# Editing a helical minibinder against perosamine synthetase

The surface covered by the binder on this perosamine synthetase from Halobacteria ran from a largely hydrophobic patch near the N-terminus, across glycine-containing loops, to a proline-rich loop near the C-terminus. The 83-residue minibinder laid two helices across it. Every structure and binding outcome here came from computational prediction, not from measurement.

Target sequence: MIPVAEPWITDHELDYVTDCVERAWISPKGNYVEEFEDKFASFVGTEYAFATSSGTSALHLSLVAADIGPGDEVIVPDLTWIACGNVVEFCGADPVFVDVTAETFTLDPQAVKDAITDSTAAIMPVHLYGHPSNMEPLLDIADEHDLFVVEDAAEAHGAEYRGSPVGSIGDVGCFSFYGNKILTTGQGGMITTDDDELADLITLYRRDGMSRDRKYYHEVVGYNYRLTNMQAAVGVAQVERADEILEEKRRVAETYREKLADAPVRFQSEPDWSTPTYWMNAPVFESAEVRNAVVDALEDADVETRPLFYPLHDQPPYRGRNRTSPTTSVDLYARGMNLPSGPLLKTDEIEVVCRAVLNGINNA

Starting binder: GSDDALEEYAELMEEMEEVTQEEFEEFAEEAAEKYQEMKKNGGDKESKKEFRKELFALLREYFRREYEIYRAYEDAMEELTKR

Backbone model:
Amino acid sequence: MIPVAEPWITDHELDYVTDCVERAWISPKGNYVEEFEDKFASFVGTEYAFATSSGTSALHLSLVAADIGPGDEVIVPDLTWIACGNVVEFCGADPVFVDVTAETFTLDPQAVKDAITDSTAAIMPVHLYGHPSNMEPLLDIADEHDLFVVEDAAEAHGAEYRGSPVGSIGDVGCFSFYGNKILTTGQGGMITTDDDELADLITLYRRDGMSRDRKYYHEVVGYNYRLTNMQAAVGVAQVERADEILEEKRRVAETYREKLADAPVRFQSEPDWSTPTYWMNAPVFESAEVRNAVVDALEDADVETRPLFYPLHDQPPYRGRNRTSPTTSVDLYARGMNLPSGPLLKTDEIEVVCRAVLNGINNA
Amino acid sequence: GSDDALEEYAELMEEMEEVTQEEFEEFAEEAAEKYQEMKKNGGDKESKKEFRKELFALLREYFRREYEIYRAYEDAMEELTKR
């Protein structure tokens, strides 16, 4: 079976892990957490980075540090992982799910502008599948309305917007190192920022947890401080190898685009402001029926398949609550999918995938 | 209603974090055991080479298990969507 994702672990990671075992530095004790934070801050180009237990806890802690709470609305793209909405609820605020563009699958700035109210406190651009959001118009809206900007860069390590690394552009960036991410520690997250006051608040909240009456909030924060020295040591090695990993991700994406160039399929567009890192290659087909035939052909060829994220406005916890009417997210979900995108994919494996895609299209 | 659905998603995320933490702890315990075994066998160059080989296998298996855990919870989240 050709898998959708596969972590790339080498002797470089093993060297750091071996050092941890020999020094008995398996718990948070040791210096690899600080080294990982320092190297990741340098990788993103921010003054600060703070390791967390997960990408979800990074998002939640960032919103708490921004004083997001009851009475506040947070603009979240309708096409993303459900944790983006859930962390807003955990703060006691209300997520407002807003449509994305068909071309990039990221927040539509006009839809964001139309959704602003006196209750709006933040915008959460998600750099979906490794493609940066169109940050300049979003920052203009945030400046006009005095909004906090939290970048969800969990899927977009090393992506750039007009030459600026994602996670360095908004007020904070949030990253994930979970097992299927571009860079991985098995589990883990990171918050990046240049803001001294936010850095102080994040440090405070991460260390001692927060006195909250809500069960979810306490348990999430308590577990978020469990990035161990060994996990961070893997993280150091991963950051040191980031250029190598990203080069292979680009090779896979370029190969798909070459092999499928004449097919009636499109990927996320690459306008001149975007330098994506292709966490997932996400083709969109002419119809839901064609997409379904492609999925069937891929499964028959022993290729793992993955759907796009389900539109958040129609997820059970949010159904009937959203005050906008996203339509592009629904259409993308119906017609799109993720293809195998791991950095270790060989050209002949990519050829197997592309042949199955073409067979699915032709047999639809 | 929606409070119940949100709680179910939160419980799945909490369970995923607990299971991933348990997998890390199992890996760490196995790594420490292999290190102690190498030390008991004299800690010579050949024993160190075997330990490194075994540790690499454990590390790769740990990352494989983390990916499978993520996939399982992604599928469980999707099943909740279908309700």

A script chose the edits and applied them to the incumbent, the best design so far. Edited positions always belong to the binder.

## 1. E14->R + A31->I

Both positions lay in helix 1. E14 sat against the like-charged target E219, and A31 grazed target V21.

The result was a large predicted loss, and the starting design remained the incumbent. R14 found no stable partner, so the charge reversal bought no salt bridge. I31 packed against target V21 and M230, but its branched side chain may have crowded that spot.

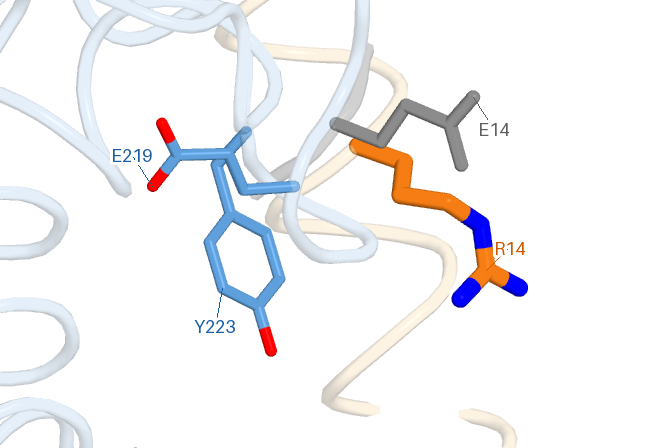
E14->R beside target E219 and Y223, with the old side chain gray, the new one orange and target residues blue. Only one of the repeated predictions is pictured each time, with dashes for its possible hydrogen bonds; a bond that most other predictions lack is treated as absent in the text.

## 2. Q21->V + Y35->W

In helix 1, Q21 brushed target Q187, while Y35 rested on target V21 and E22.

The modelled interaction got weaker. Binder V21 made no lasting contact, whereas W35 kept the tyrosine's partners and reached target W25 and I26. That broader coverage left the loss without a clear explanation.

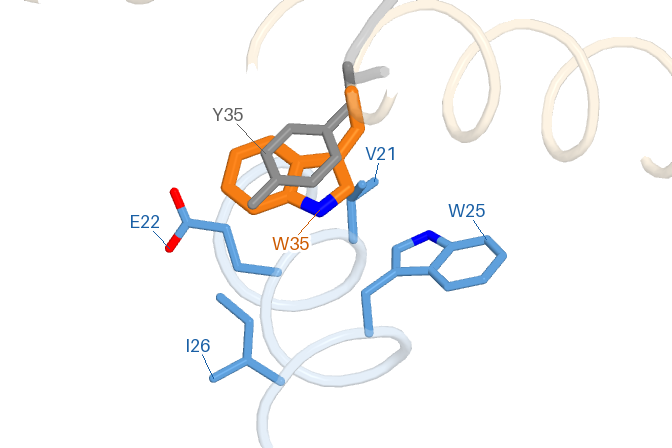
Y35->W with target V21, E22, W25 and I26.

## 3. E7->Y + Q21->E

E7, early in helix 1, packed against target Y216, and Q21 lay at the margin of target Q187.

The ranking hardly moved, and the incumbent stayed. Y7 had no steady partner, and E21 only skimmed target Y223. Both positions were probably peripheral.

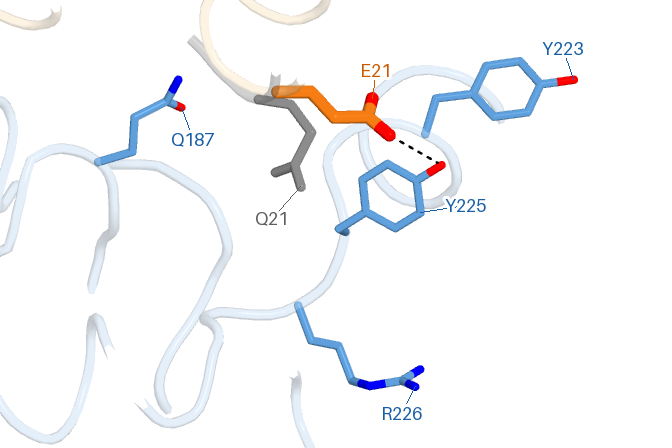
Q21->E among target Q187, Y223, Y225 and R226.

## 4. R71->M + T81->A

In helix 2, R71 formed a salt bridge with target E304 but also lay near the positive target R306. T81 packed on target Y310, Q315 and P316 and hydrogen-bonded to Q315.

This pair brought a predicted gain and became the incumbent. M71 packed against target N180 and R306, A81 kept Y310, and binder D75 gained a salt bridge to R306. Relieving repulsion between the arginines may have outweighed the lost polar bonds, although the two edits were not tested separately.

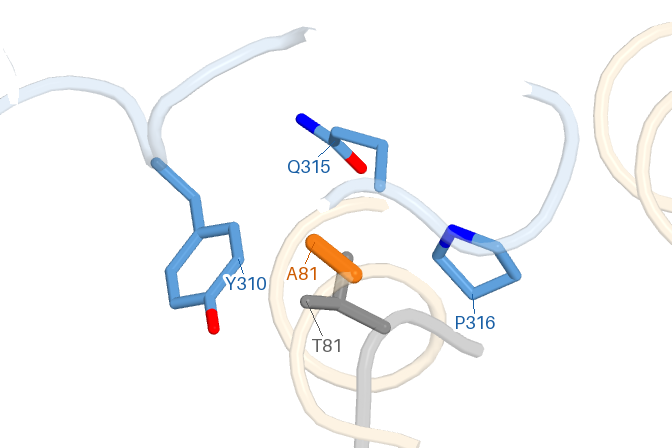
T81->A next to target Y310, Q315 and P316.

## 5. Y9->A + M16->E + F63->M

Y9 packed on target I82 and P317 and hydrogen-bonded to Q315, while M16 lay on target Y178. In helix 2, F63 nestled among target P7, I9, T184, T185, G186 and V234.

The design ranked lower. A9 lost the tyrosine's contacts, E16 still met Y178, and M63 no longer reached V234. Removing two well-packed rings plausibly cost buried surface.

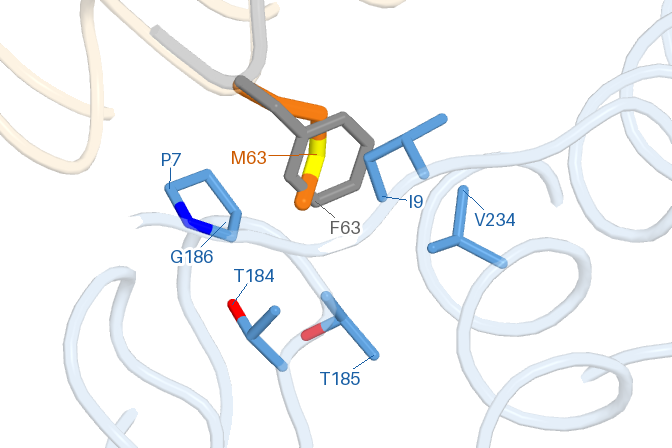
F63->M amid target P7, I9, T184, T185, G186 and V234.

## 6. F27->Y + R83->Q

F27 in helix 1 leaned on target M230. The terminal R83 made a backbone hydrogen bond to target R319.

By the model, this design was far less likely to bind. Both contacts survived, and binder Y67 merely slipped off target P7, so the contacts did not account for such a drop. A hydroxyl forced into nonpolar surroundings at position 27 was one possible cause.

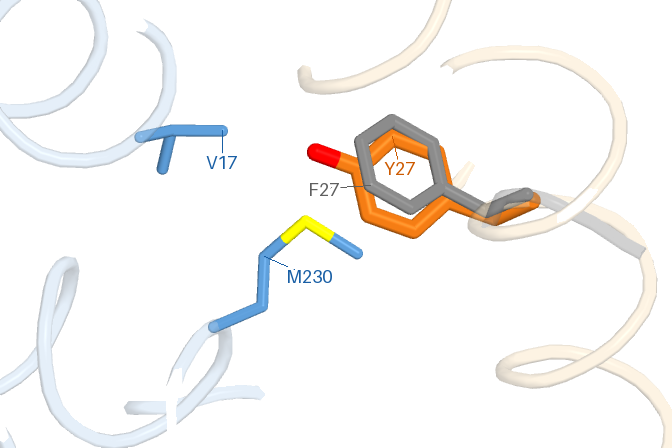
F27->Y near target V17 and M230.

## 7. F24->L + E66->H + E78->Y

F24 in helix 1 covered target T228, M230 and Q231. In helix 2, E66 lay against target G186, and E78 grazed target P307.

Together the edits were expected to hurt. H66 kept G186 and Y78 packed on P307, but L24 fell short of M230. The smaller side chain may have left a gap.

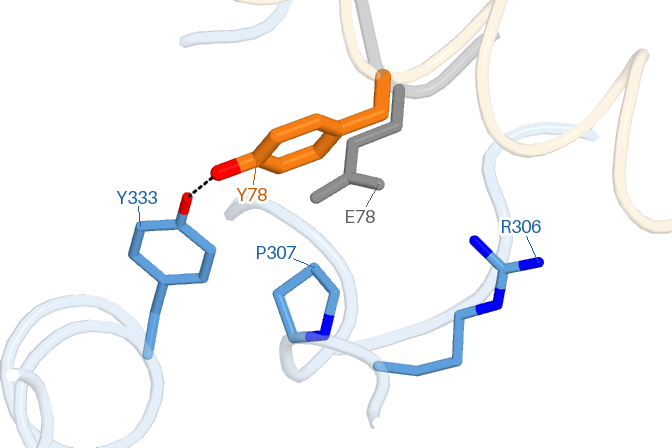
E78->Y with target R306, P307 and Y333.

## 8. S2->K + L55->S

S2, at the start of helix 1, touched target P317. L55 in helix 2 packed on target L14 and T18.

A predicted loss followed. K2 only brushed target P316 and P317, and S55 barely reached L14. A small polar serine was probably a poor cover for that hydrophobic patch.

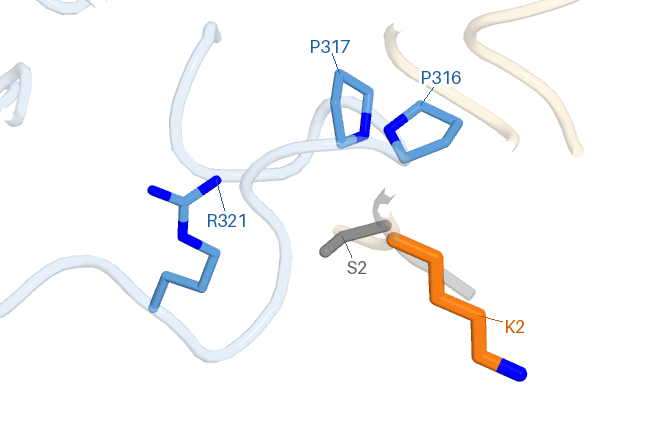
S2->K beside target P316, P317 and R321.

## 9. L6->A + R52->Q

L6 in helix 1 sat on target N86, E89 and F90. R52 in helix 2 formed salt bridges with target D11 and D15 and lay across L14.

The modelled interaction weakened. A6 was left grazing target P317, and Q52 made only glancing contact with target L14 and T18. Lost packing, lost charge pairing or both could have been responsible.

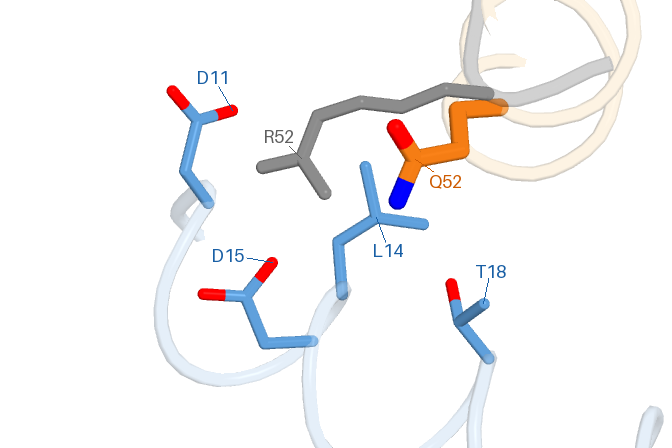
R52->Q with target D11, L14, D15 and T18.

## 10. M16->T + A28->G + R52->Y

M16 packed on target Y178, and A28, midway along helix 1, had no regular target contact. R52 paired with target D11 and D15.

The design ranked far lower, and the model could not place it on the target with confidence. No new contacts could therefore be read. Tyrosine cannot supply arginine's charge, and threonine and glycine both favor helices less than the residues they replaced, so several causes were possible.

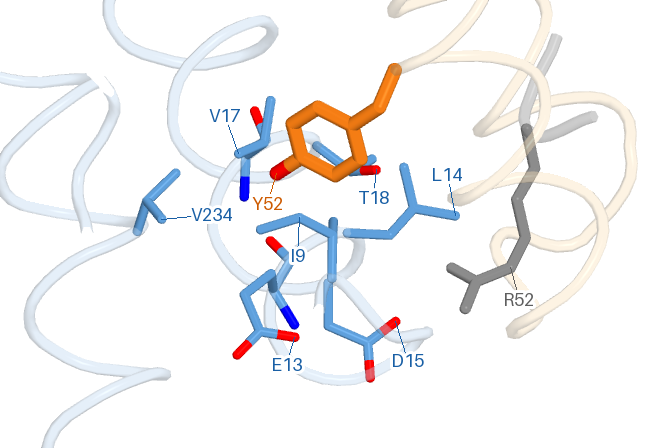
R52->Y, laid onto the earlier design's pose, with target I9, E13, L14, D15, V17, T18 and V234.

## 11. L6->M + A31->V + E78->W

L6 packed on target N86, E89 and F90. A31 and E78 lightly touched target V21 and P307, respectively.

The predicted loss was large. M6 traded F90 for target P317 and Y318, V31 packed on target V21, and W78 hydrogen-bonded to target Y333. As in design 1, a branched residue at 31 accompanied a steep drop, suggesting limited room there, though neither design isolated it.

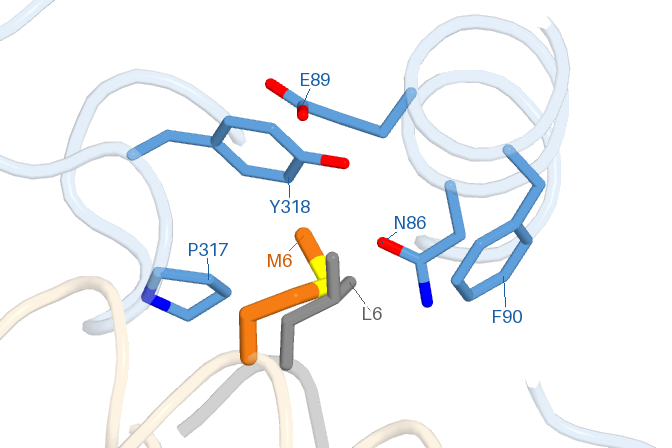
L6->M among target N86, E89, F90, P317 and Y318.

## 12. A10->E + Y67->N + A81->S

A10 in helix 1 touched target F90, and A81 touched target Y310. Y67 in helix 2 packed on target A5, P7 and N180, hydrogen-bonding to the A5 backbone and to E304.

Predicted binding was essentially unchanged, so design 4 remained the incumbent. E10 added contact with target E219, N67 kept P7 and the backbone bond, and S81 restored a hydrogen bond to target Q315. Either the ring at 67 was dispensable or the other edits offset its removal.

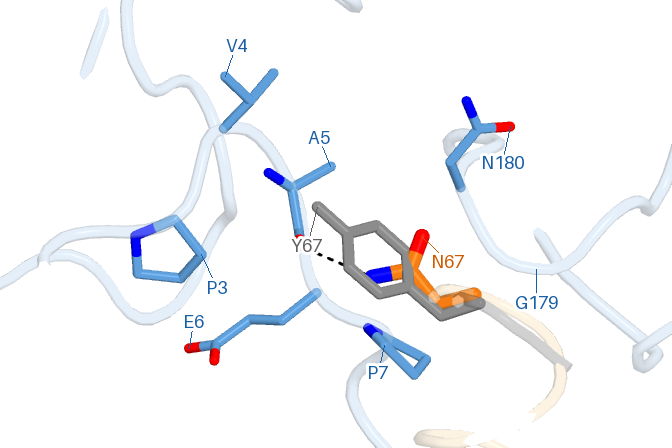
Y67->N with target P3, V4, A5, E6, P7, G179 and N180.

## 13. E23->A + F56->W + Y70->A

E23 in helix 1 had no steady target partner. In helix 2, F56 packed on target I9, T10, D11 and L14, while Y70 lay on target Y178 and N180 and hydrogen-bonded to K181.

The modelled interaction got stronger, and this design became the incumbent. A23 stayed clear of the target, W56 covered I9, T10 and L14, and A70 retained only N180. Binder Y62 gained contact with target G186, while R52 lost its bridge to D11. The larger indole may have filled the hydrophobic patch better, or trimming Y70 may have let the helix settle; no single edit could be credited.

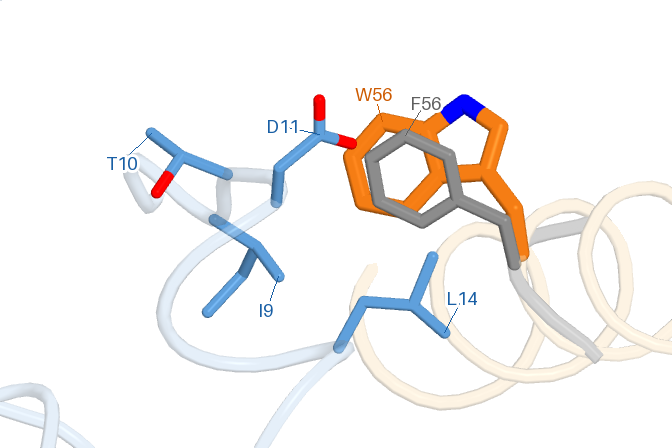
F56->W against target I9, T10, D11 and L14.

## 14. Y9->F + M13->N + E14->N

Along helix 1, Y9 packed on target I82 and P317 and hydrogen-bonded to Q315. M13 touched target F90, and E14 touched target Y223.

The design ranked level with the incumbent and was not kept. F9 preserved the packing without the hydrogen bond, N13 lost contact, and N14 skimmed target V220. Alongside design 5, this suggested that the ring at position 9 mattered more than its hydroxyl.

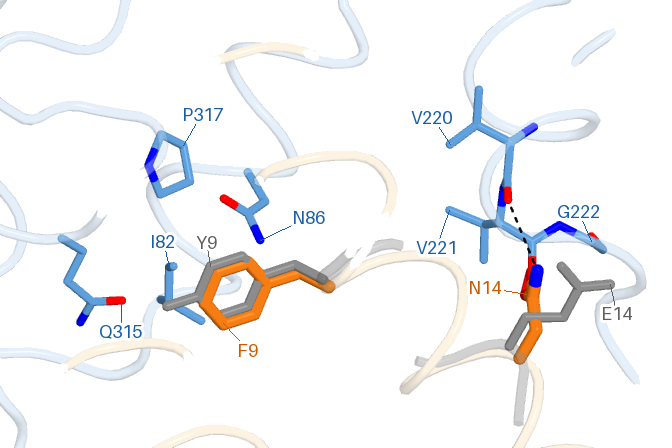
Y9->F and E14->N with target I82, N86, V220, V221, G222, Q315 and P317.

## 15. M13->L + F51->L + M77->F

M13 rested on target F90. In helix 2, F51 grazed target T18 and V21, and M77 packed on target W81.

The model saw no real difference, and the incumbent held. L13 added target N86 and F77 added target I82, while L51 had no stable contact. Binder L6 lost target F90 and binder L55 lost target L14 and V17, so the packing may simply have been redistributed.

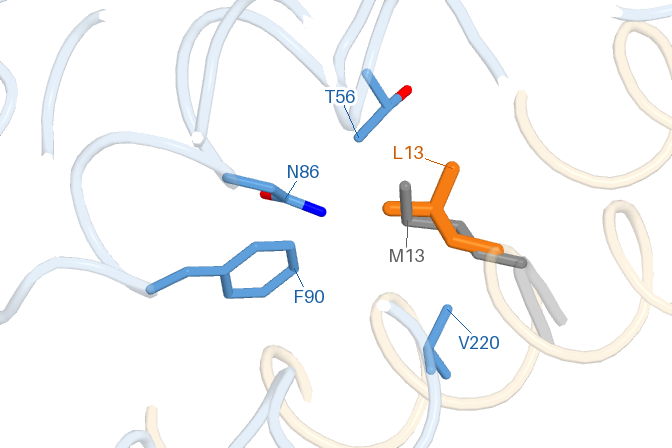
M13->L near target T56, N86, F90 and V220.

## What the target wants from a binder

Design 13 was the best overall, carrying E23->A + F56->W + Y70->A + R71->M + T81->A. It ranked above the start and had a confidently predicted interface.

Final binder: GSDDALEEYAELMEEMEEVTQEAFEEFAEEAAEKYQEMKKNGGDKESKKEFRKELWALLREYFRREYEIAMAYEDAMEELAKR

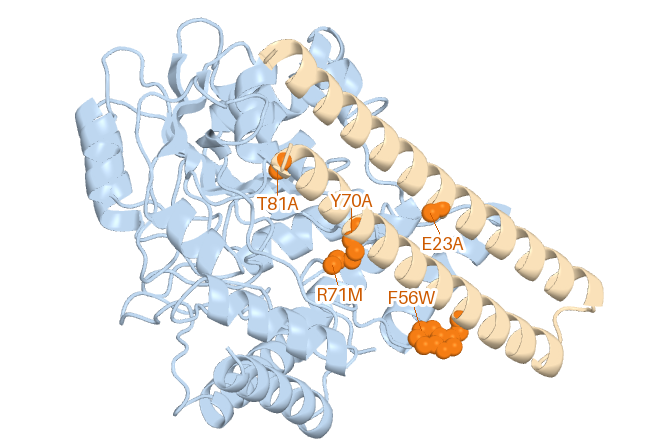
The final complex, with the target pale blue, the binder pale orange and side chains that differ from the start as orange spheres.

Because edits came in groups, the preferences at individual positions remained inferences. The predictions favored hydrophobic cover from binder L55, W56, L59 and F63 over the patch around target I9, L14 and V17, and from phenylalanines at 24 and 27 over target M230. Toward the other end, they favored leucine at binder position 6 against target F90 and an aromatic ring at 9 against target I82 and P317.

For charge, they favored binder R52 beside target D15, and a neutral residue at 71 with binder D75 beside target R306. Small side chains suited binder positions 70 and 81, while 7, 13 and 67 appeared tolerant.

The predictions argued against shrinking the main hydrophobic side chains, making 27 or 55 polar, or removing the charge at 52. Branched residues at 31 and large rings at 78 appeared only in lower-ranked designs, even though they added contacts.